# Designing a nanobody against a bacterial HNH endonuclease

Target, a bacterial HNH endonuclease: MKPPICELCGEDFRHEWNGEEAGGGLVQFADYRPLPSGRMGHPEGLAFFCSRHLIEARSLHTLTLSEALQRMQN

Starting nanobody, numbered sequentially: QVQLQESGGGLVQAGGSLRLSCAASGRTSEIYATGWFRQAPGKEREFVAAVRKYYRLTYYADSVKGRFTISRDNAKNTVFLQMNSLKPEDTAVYYCAGSRSDDHDAIDENFDYWGKGTQVTVSS

Structure prediction before any mutation:
């Protein structure tokens, strides 16, 4: 699983997860595919966004992750 | 150095419950996934469940989904396996295991740290 680093801006939340609540959240996009049984890792179409970008990212959940990121950069 | 110690094993009747604990000590910041494996006599050690360092995401073997719950107490570096609706087929030595990665197949070759195991026996 990718660490809690904002996919858009790179803000790093790793230290907040070692026993504390972190800001931001995960968003599942249109290309989300759960991992096969018995596999750990990071699913396609799943990304973490900081609180500043989370609301916009969630509003774009009907796009693929790549399309959503392109929209948010513009 | 990471040390893992299991507790909570024992004898239980079919349909019963047990809760296993795994206490981690040492350089526990190196652990990105903690899980449980089990080995019945004459069988290969098999994956049971894991919990990730980040997001508290959990994974389960199909044979235990809906019956077993893995959880983590971040404050105490302790991982729990709540085992409900136990069956004789669940009889095994249960091992706590830790990995320095959370991006791999959940097989024993990919886990770096191991406890000594705790026996769980489910009688009919």
């Amino acid at each position: 699983m990718k660490p809690p680093i904002c996919e858009l801006c790179g803000e790093d939340f790793r230290h907040e997860w070692n026993g504390e609540e972190a800001g931001g959240g995960l968003v599942q996009f249109a290309d989300y595919r759960p991992l096969p049984s018995g596999r750990m890792g990071h699913p396609e179409g799943l990304a973490f966004f900081c609180s500043r970008h989370l609301i916009e990212a969630r509003s774009l959940h009907t796009l693929t992750l790549s399309e959503a990121l392109q929209r948010m950069q513009n | 150095q990471v040390q893992l110690q299991e507790s909570g094993g024992g004898l239980v009747q079919a349909g019963g419950s047990l809760r296993l604990s795994c206490a981690a000590s040492g350089r526990t910041s190196e652990i990105y996934a903690t899980g449980w494996f089990r080995q019945a006599p004459g069988k290969e050690r098999e994956f049971v469940a894991a919990v990730r360092k980040y997001y508290r995401l959990t994974y389960y073997a199909d044979s235990v989904k809906g019956r077993f719950t893995i959880s983590r107490d971040n404050a105490k570096n302790t991982v729990f396996l709540q085992m409900n609706s136990l069956k004789p087929e669940d009889t095994a030595v249960y091992y706590c295991a830790g990995s320095r990665s959370d991006d791999h197949d959940a097989i024993d070759e990919n886990f770096d740290y191991w406890g000594k195991g705790t026996q769980v026996t489910v009688s009919s």

Every structure, gain, loss and tie described here is computed rather than measured.

## CDR2 and CDR3 at the target's N-terminus and Met40 loop

Problem: What does Y55W in CDR2 do to the starting design?

Solution: It ranks lower and is dropped. Like tyrosine, tryptophan touches target Pro4, Trp17, Leu26 and Phe48, but its backbone hydrogen bond shifts from Pro3 to Lys2. Nanobody framework Asp62 also loses its hydrogen bond to target Ser37, so the larger ring may disturb the fit.

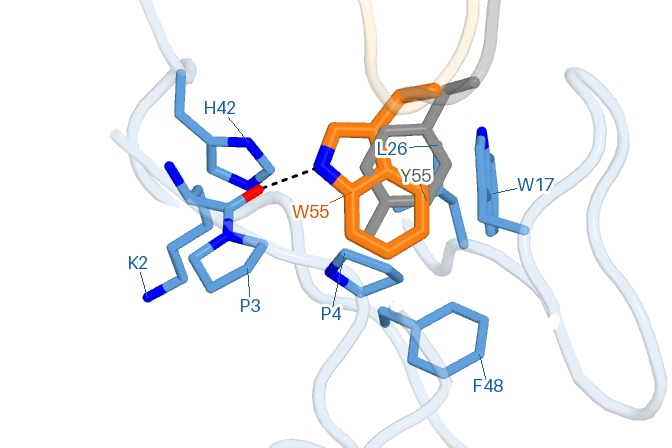
Y55W near target Lys2, Pro3 and Trp17, with the old side chain gray, the new orange and target residues blue. These views use one predicted model apiece and draw its polar contacts as dashes; only those that persist from model to model count as bonds in the text.

Problem: How do K53R in CDR2 and A106V in CDR3 fare?

Solution: The ranking is essentially unchanged, and neither is kept. Position 53 only grazes target Trp17 either way. Valine retains the backbone bond to target Gly38 and adds packing on Gly38 and Met40. Nanobody Arg52 also reaches Met40, but lost contacts at Phe111 and Asp62 may offset these gains.

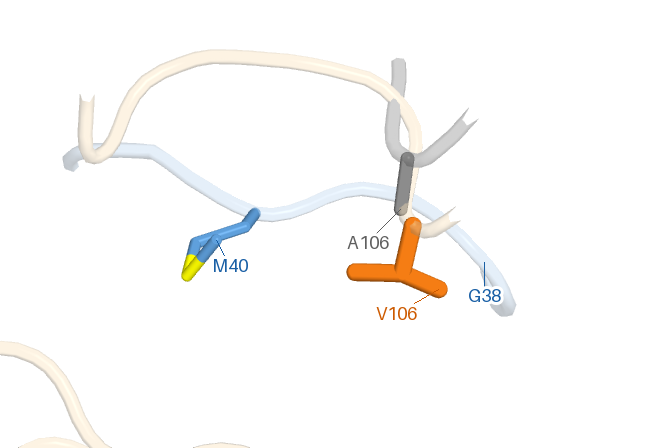
A106V beside target Gly38 and Met40.

Problem: What follows from Y54G and R56V in CDR2, with D102G and D105S in CDR3?

Solution: The variant ranks far lower, with no reliable pose. Glycines remove the Tyr54 ring from target Pro3, Pro4, Arg14 and Trp17, and the Asp102 side chain near target Met1. They also loosen both loops, a possible further cost.

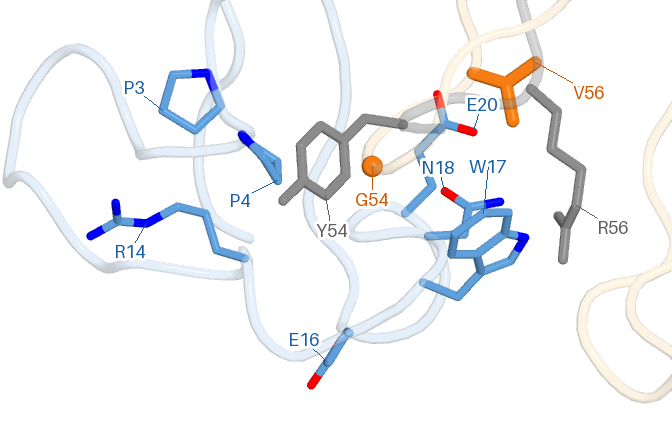
Y54G and R56V near target Pro4, Arg14 and Trp17.

Problem: Where do Y54R, L57A and Y59N in CDR2, plus A106P in CDR3, lead?

Solution: The calculation strongly disfavors them and cannot place the nanobody confidently. Arginine brings positive charge near target Arg14, asparagine removes a ring from Met40, and proline lacks a backbone NH, potentially disrupting the pairing with Gly38.

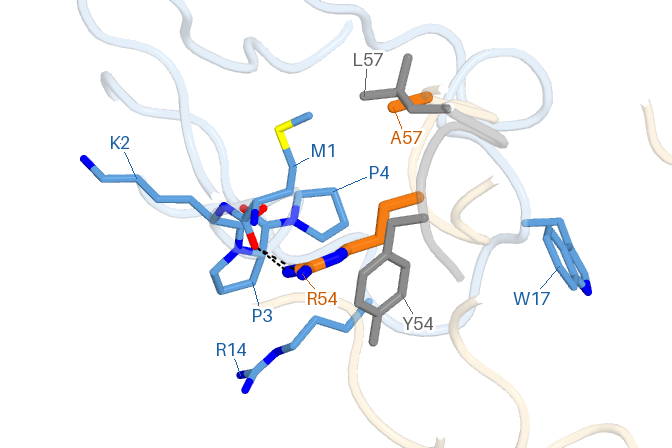
Y54R and L57A near target Pro3, Pro4 and Arg14.

Problem: What about Y54E, Y55V and R56K in CDR2, with D103M in CDR3?

Solution: They are predicted to destabilize the complex greatly, leaving its geometry uncertain. Both rings on the target's proline-rich patch disappear, and methionine cannot reproduce Asp103's salt bridge to target Arg39.

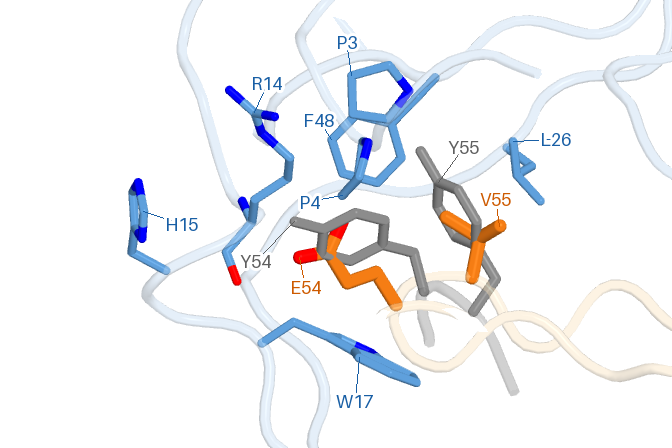
Y54E and Y55V near target Pro4, Trp17 and Phe48.

Problem: How does the calculation judge Y54R, Y55H and Y59F in CDR2, plus D103Y in CDR3?

Solution: Predicted affinity is much lower, and no dependable pose emerges. Phenylalanine preserves a ring for target Met40, but arginine and histidine offer less hydrophobic surface to the prolines, and the acid facing Arg39 is gone.

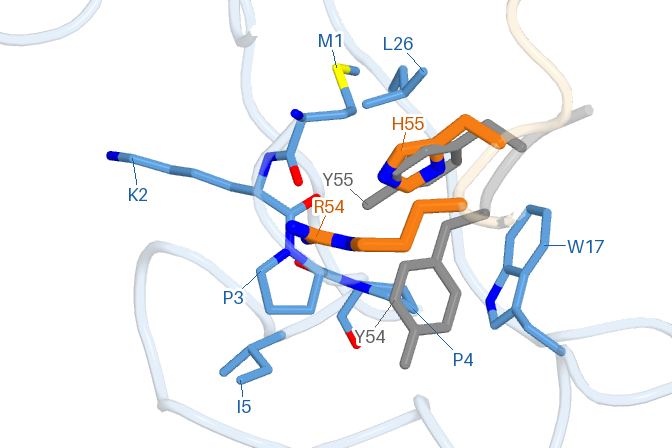
Y55H and Y54R near target Pro3, Pro4 and Trp17, overlaid on the earlier pose.

Problem: What is the effect of K53R, Y54T and Y55E in CDR2, with D103F in CDR3?

Solution: The modelled interface deteriorates sharply, with no trustworthy arrangement. Glutamate puts charge where Tyr55 met hydrophobic target Leu26 and Phe48. Threonine removes the neighboring ring and phenylalanine the salt-bridging acid, so blame cannot be assigned.

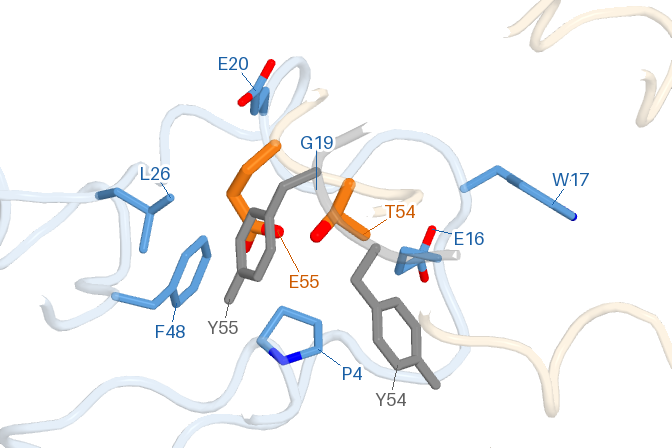
Y55E and Y54T near target Trp17, Leu26 and Phe48.

## Around target Met40 and the N-terminal prolines

Problem: How do A33Y in CDR1 and F111M in CDR3 affect the design?

Solution: It ranks far lower, without a settled pose. Ala33 only brushes target Met40, while Phe111 rests against it. Tyrosine may crowd that space, or flexible methionine may support it less well than a ring.

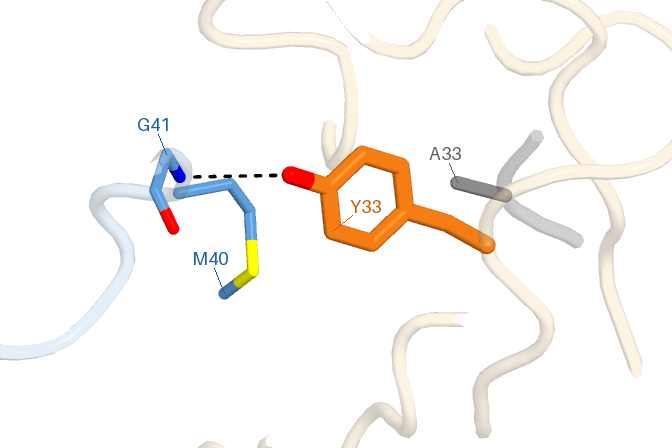
A33Y beside target Met40 and Gly41.

Problem: What comes of Y54W, Y55V and R56Y in CDR2, with D102F in CDR3?

Solution: This variant is heavily disfavored, and its placement is unresolved. Position 54 stays aromatic, but valine probably cannot span Tyr55's reach from target Pro3 to Phe48. Phenylalanine also replaces the small acid beside target Met1.

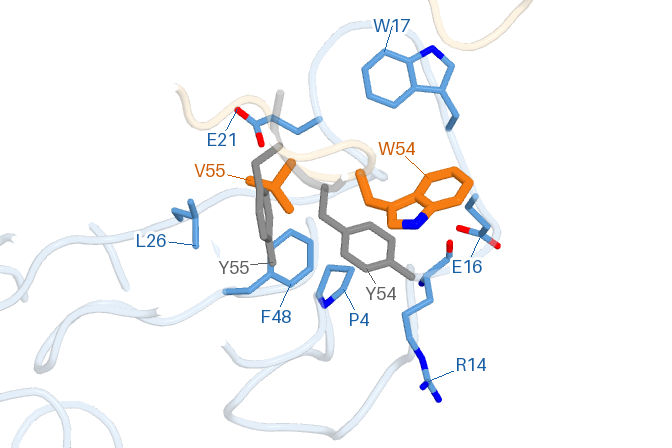
Y54W and Y55V near target Pro4, Trp17 and Leu26.

Problem: What does H104D in CDR3 do alone?

Solution: Predicted affinity is far lower, with no convincing pose, so the starting sequence remains the working design. His104 pairs with target Met40 through backbone atoms that aspartate also has, so the contacts do not explain this.

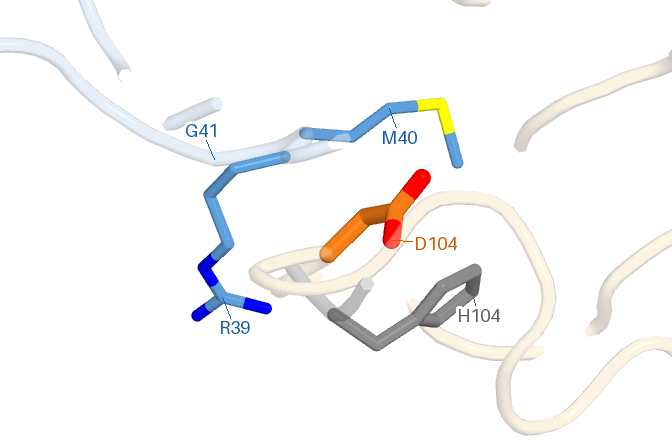
H104D near target Arg39, Met40 and Gly41, overlaid on the earlier pose.

Problem: How do R52Q, Y54W and Y59F in CDR2 perform with D105E in CDR3?

Solution: The modelled interface improves, and this becomes the working design. Glutamine keeps the hydrogen bond to target Gly41's backbone, and phenylalanine still contacts Met40. Tryptophan gives up Trp17 but extends over Met1 and Lys2. The longer Glu105 forms a salt bridge to Arg39, which aspartate hardly touched, and nanobody Asp102 gains a hydrogen bond to target His42. No single mutation can take the credit.

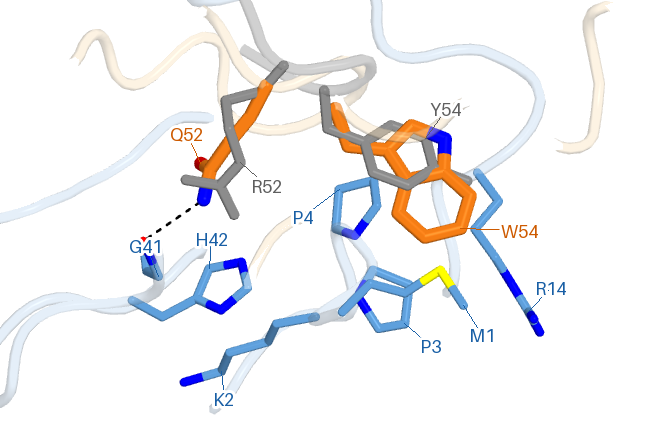
Y54W and R52Q near target Met1, Lys2, Pro4 and Gly41.

Problem: What happens with A50S and F59D in CDR2, plus D102G and D103W in CDR3?

Solution: The variant ranks far below the working design, with no credible pose. Polar residues replace nonpolar partners of target Met40, while the acids contacting His42 and Arg39 vanish. Any of these losses could matter.

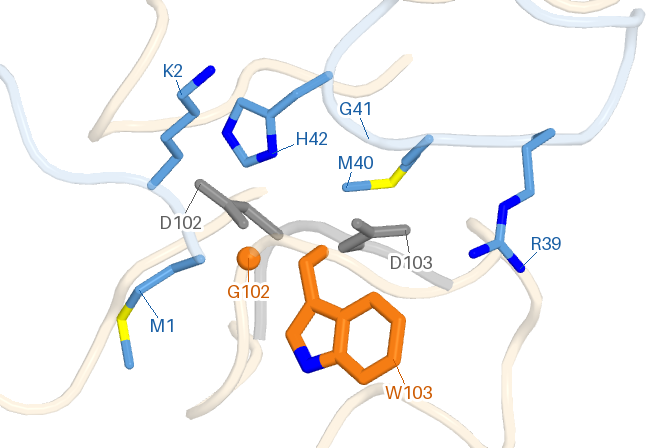
D103W and D102G near target Arg39, Gly41 and His42, overlaid on the earlier pose.

Problem: What does Y55W in CDR2 do when paired with A106L in CDR3?

Solution: The pair is predicted to stabilize the complex and is carried forward. Trp55 trades packing on the target prolines for Leu46, stays against Lys2, Leu26 and His42, and hydrogen-bonds to Lys2's backbone. Leucine keeps the Gly38 backbone bond and extends packing from Met40 to Gly38 and Arg39. Nanobody Asp102 swaps its backbone partner from target Gly41 to Lys2. Since Y55W alone ranked lower earlier, either leucine outweighs it or the changed surroundings suit it.

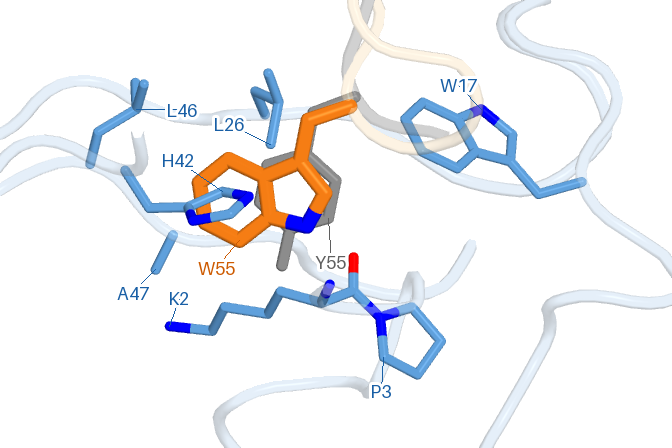
Y55W near target Lys2, Leu26, His42 and Leu46.

Problem: How does H104D in CDR3 fare in this background?

Solution: It ranks higher and joins the working design. The backbone bond to target Met40 survives, though histidine's packing there is lost, as are Gln52's Met40 contact and Asp102's hydrogen bond to His42. Framework Asn74 gains a hydrogen bond to target Asn18's backbone. Negative charge near Arg39 might help, but the same mutation was strongly disfavored earlier, so its value evidently depends on context.

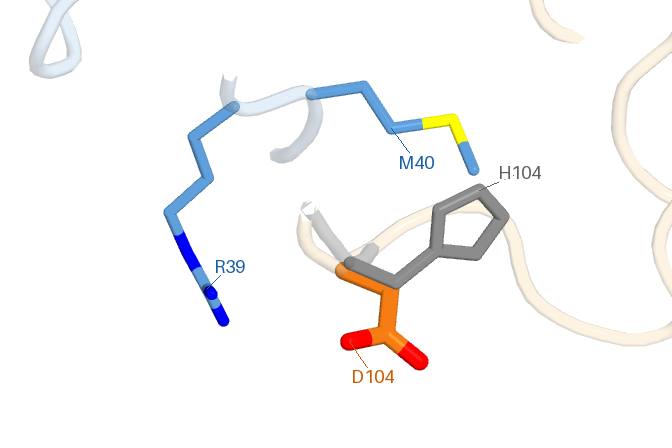
H104D beside target Arg39 and Met40.

Problem: What do F59P in CDR2 and D104T in CDR3 change?

Solution: Predicted affinity is lower, and neither is kept. Threonine maintains the backbone bond to target Met40, but proline gives up phenylalanine's packing on Leu35 and Met40. That lost cover is a plausible cause, though nanobody Asn74 also loses its hydrogen bond.

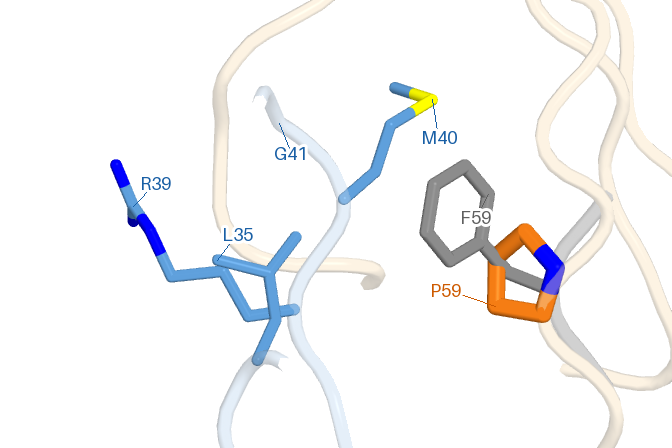
F59P near target Leu35 and Met40.

## Around target Met1 and Asn18

Problem: What results from L57F in CDR2, with S101D, D102Y and L106I in CDR3?

Solution: The modelled interface deteriorates greatly. Phe57 touches target Met1 instead of leucine's partners, Pro43 and Leu46. Tyr102 contacts Met1, Lys2 and Pro3, but loses His42 and hydrogen-bonds to Gly41 instead of Lys2. Contacts at 101 and 106 are unchanged, suggesting that the new rings distort the fit.

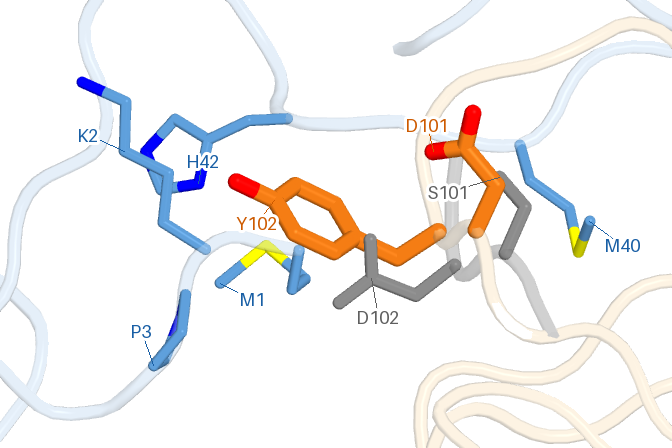
D102Y and S101D near target Met1, Lys2 and Met40.

Problem: How are Y32I in CDR1 and R56T in CDR2 ranked?

Solution: Far below the working design. Isoleucine loses tyrosine's contact with target Met1, and threonine loses arginine's packing and backbone hydrogen bond at Asn18. Nanobody Gln52 also releases target Gly41. The shorter side chains apparently cannot reach these edges.

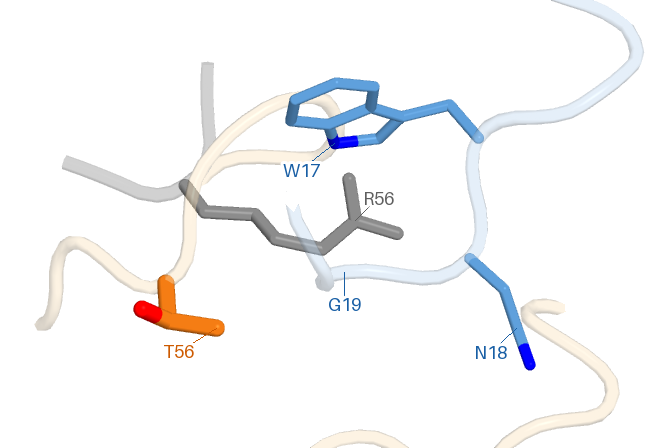
R56T near target Trp17, Asn18 and Gly19.

Problem: What does D102T in CDR3 do alone?

Solution: It is strongly disfavored by the calculation. Aspartate touches target Met1 and His42 and hydrogen-bonds to Lys2's backbone, whereas threonine makes only a backbone bond to Gly41. Nanobody Trp55 gains contact with target Phe48, evidently too little to compensate. Aspartate's shape and charge seem suited to the target's N-terminus.

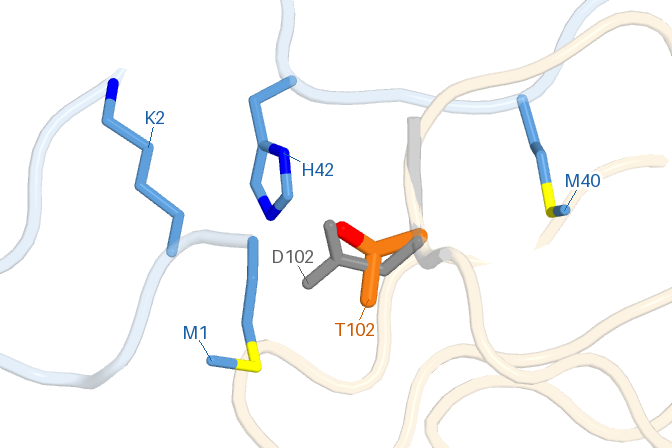
D102T near target Met1, Lys2 and His42.

## What the target wants

The best design carries R52Q, Y54W, Y55W, Y59F, H104D, D105E and A106L. It ranks far above the start and has a confidently predicted interface.

Final nanobody: QVQLQESGGGLVQAGGSLRLSCAASGRTSEIYATGWFRQAPGKEREFVAAVQKWWRLTFYADSVKGRFTISRDNAKNTVFLQMNSLKPEDTAVYYCAGSRSDDDELIDENFDYWGKGTQVTVSS

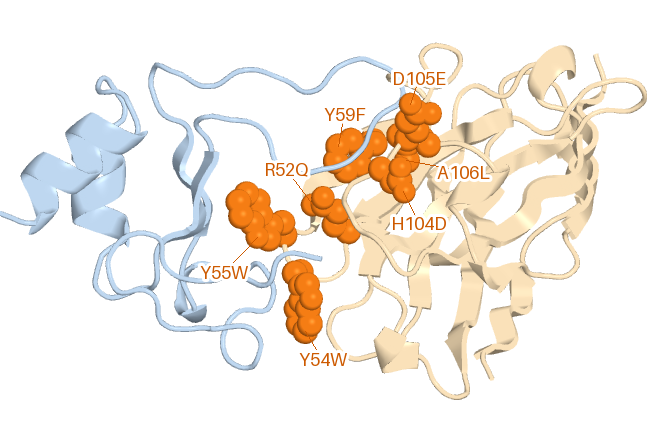
The final complex, with the target pale blue, the nanobody pale orange and mutated side chains as orange spheres.

The predictions favor large aromatics at nanobody positions 54 and 55, covering the target's N-terminus and the patch around Leu26 and Leu46. They favor nonpolar company for target Met40 from Ala33, Phe59 and Leu106, with backbone hydrogen bonds from positions 104 and 106 to Met40 and Gly38.

Among polar residues, Asp102 has the clearest support. Asp103 supplies the lasting salt bridge to target Arg39, whereas Glu105's does not persist, and Gln52 hydrogen-bonds to Gly41. At the edges, Tyr32, Arg56 and Leu57 reach target Met1, Asn18 and Pro43, respectively.

The calculations argue against replacing Asp102 or Asp103, removing the rings at 54, 55 or 59, and shortening the edge residues, although most of that evidence comes from combined mutations. Trp55 and Asp104 are favored only in the later backgrounds, so a mutation disfavored once can merit another test after its neighbors change.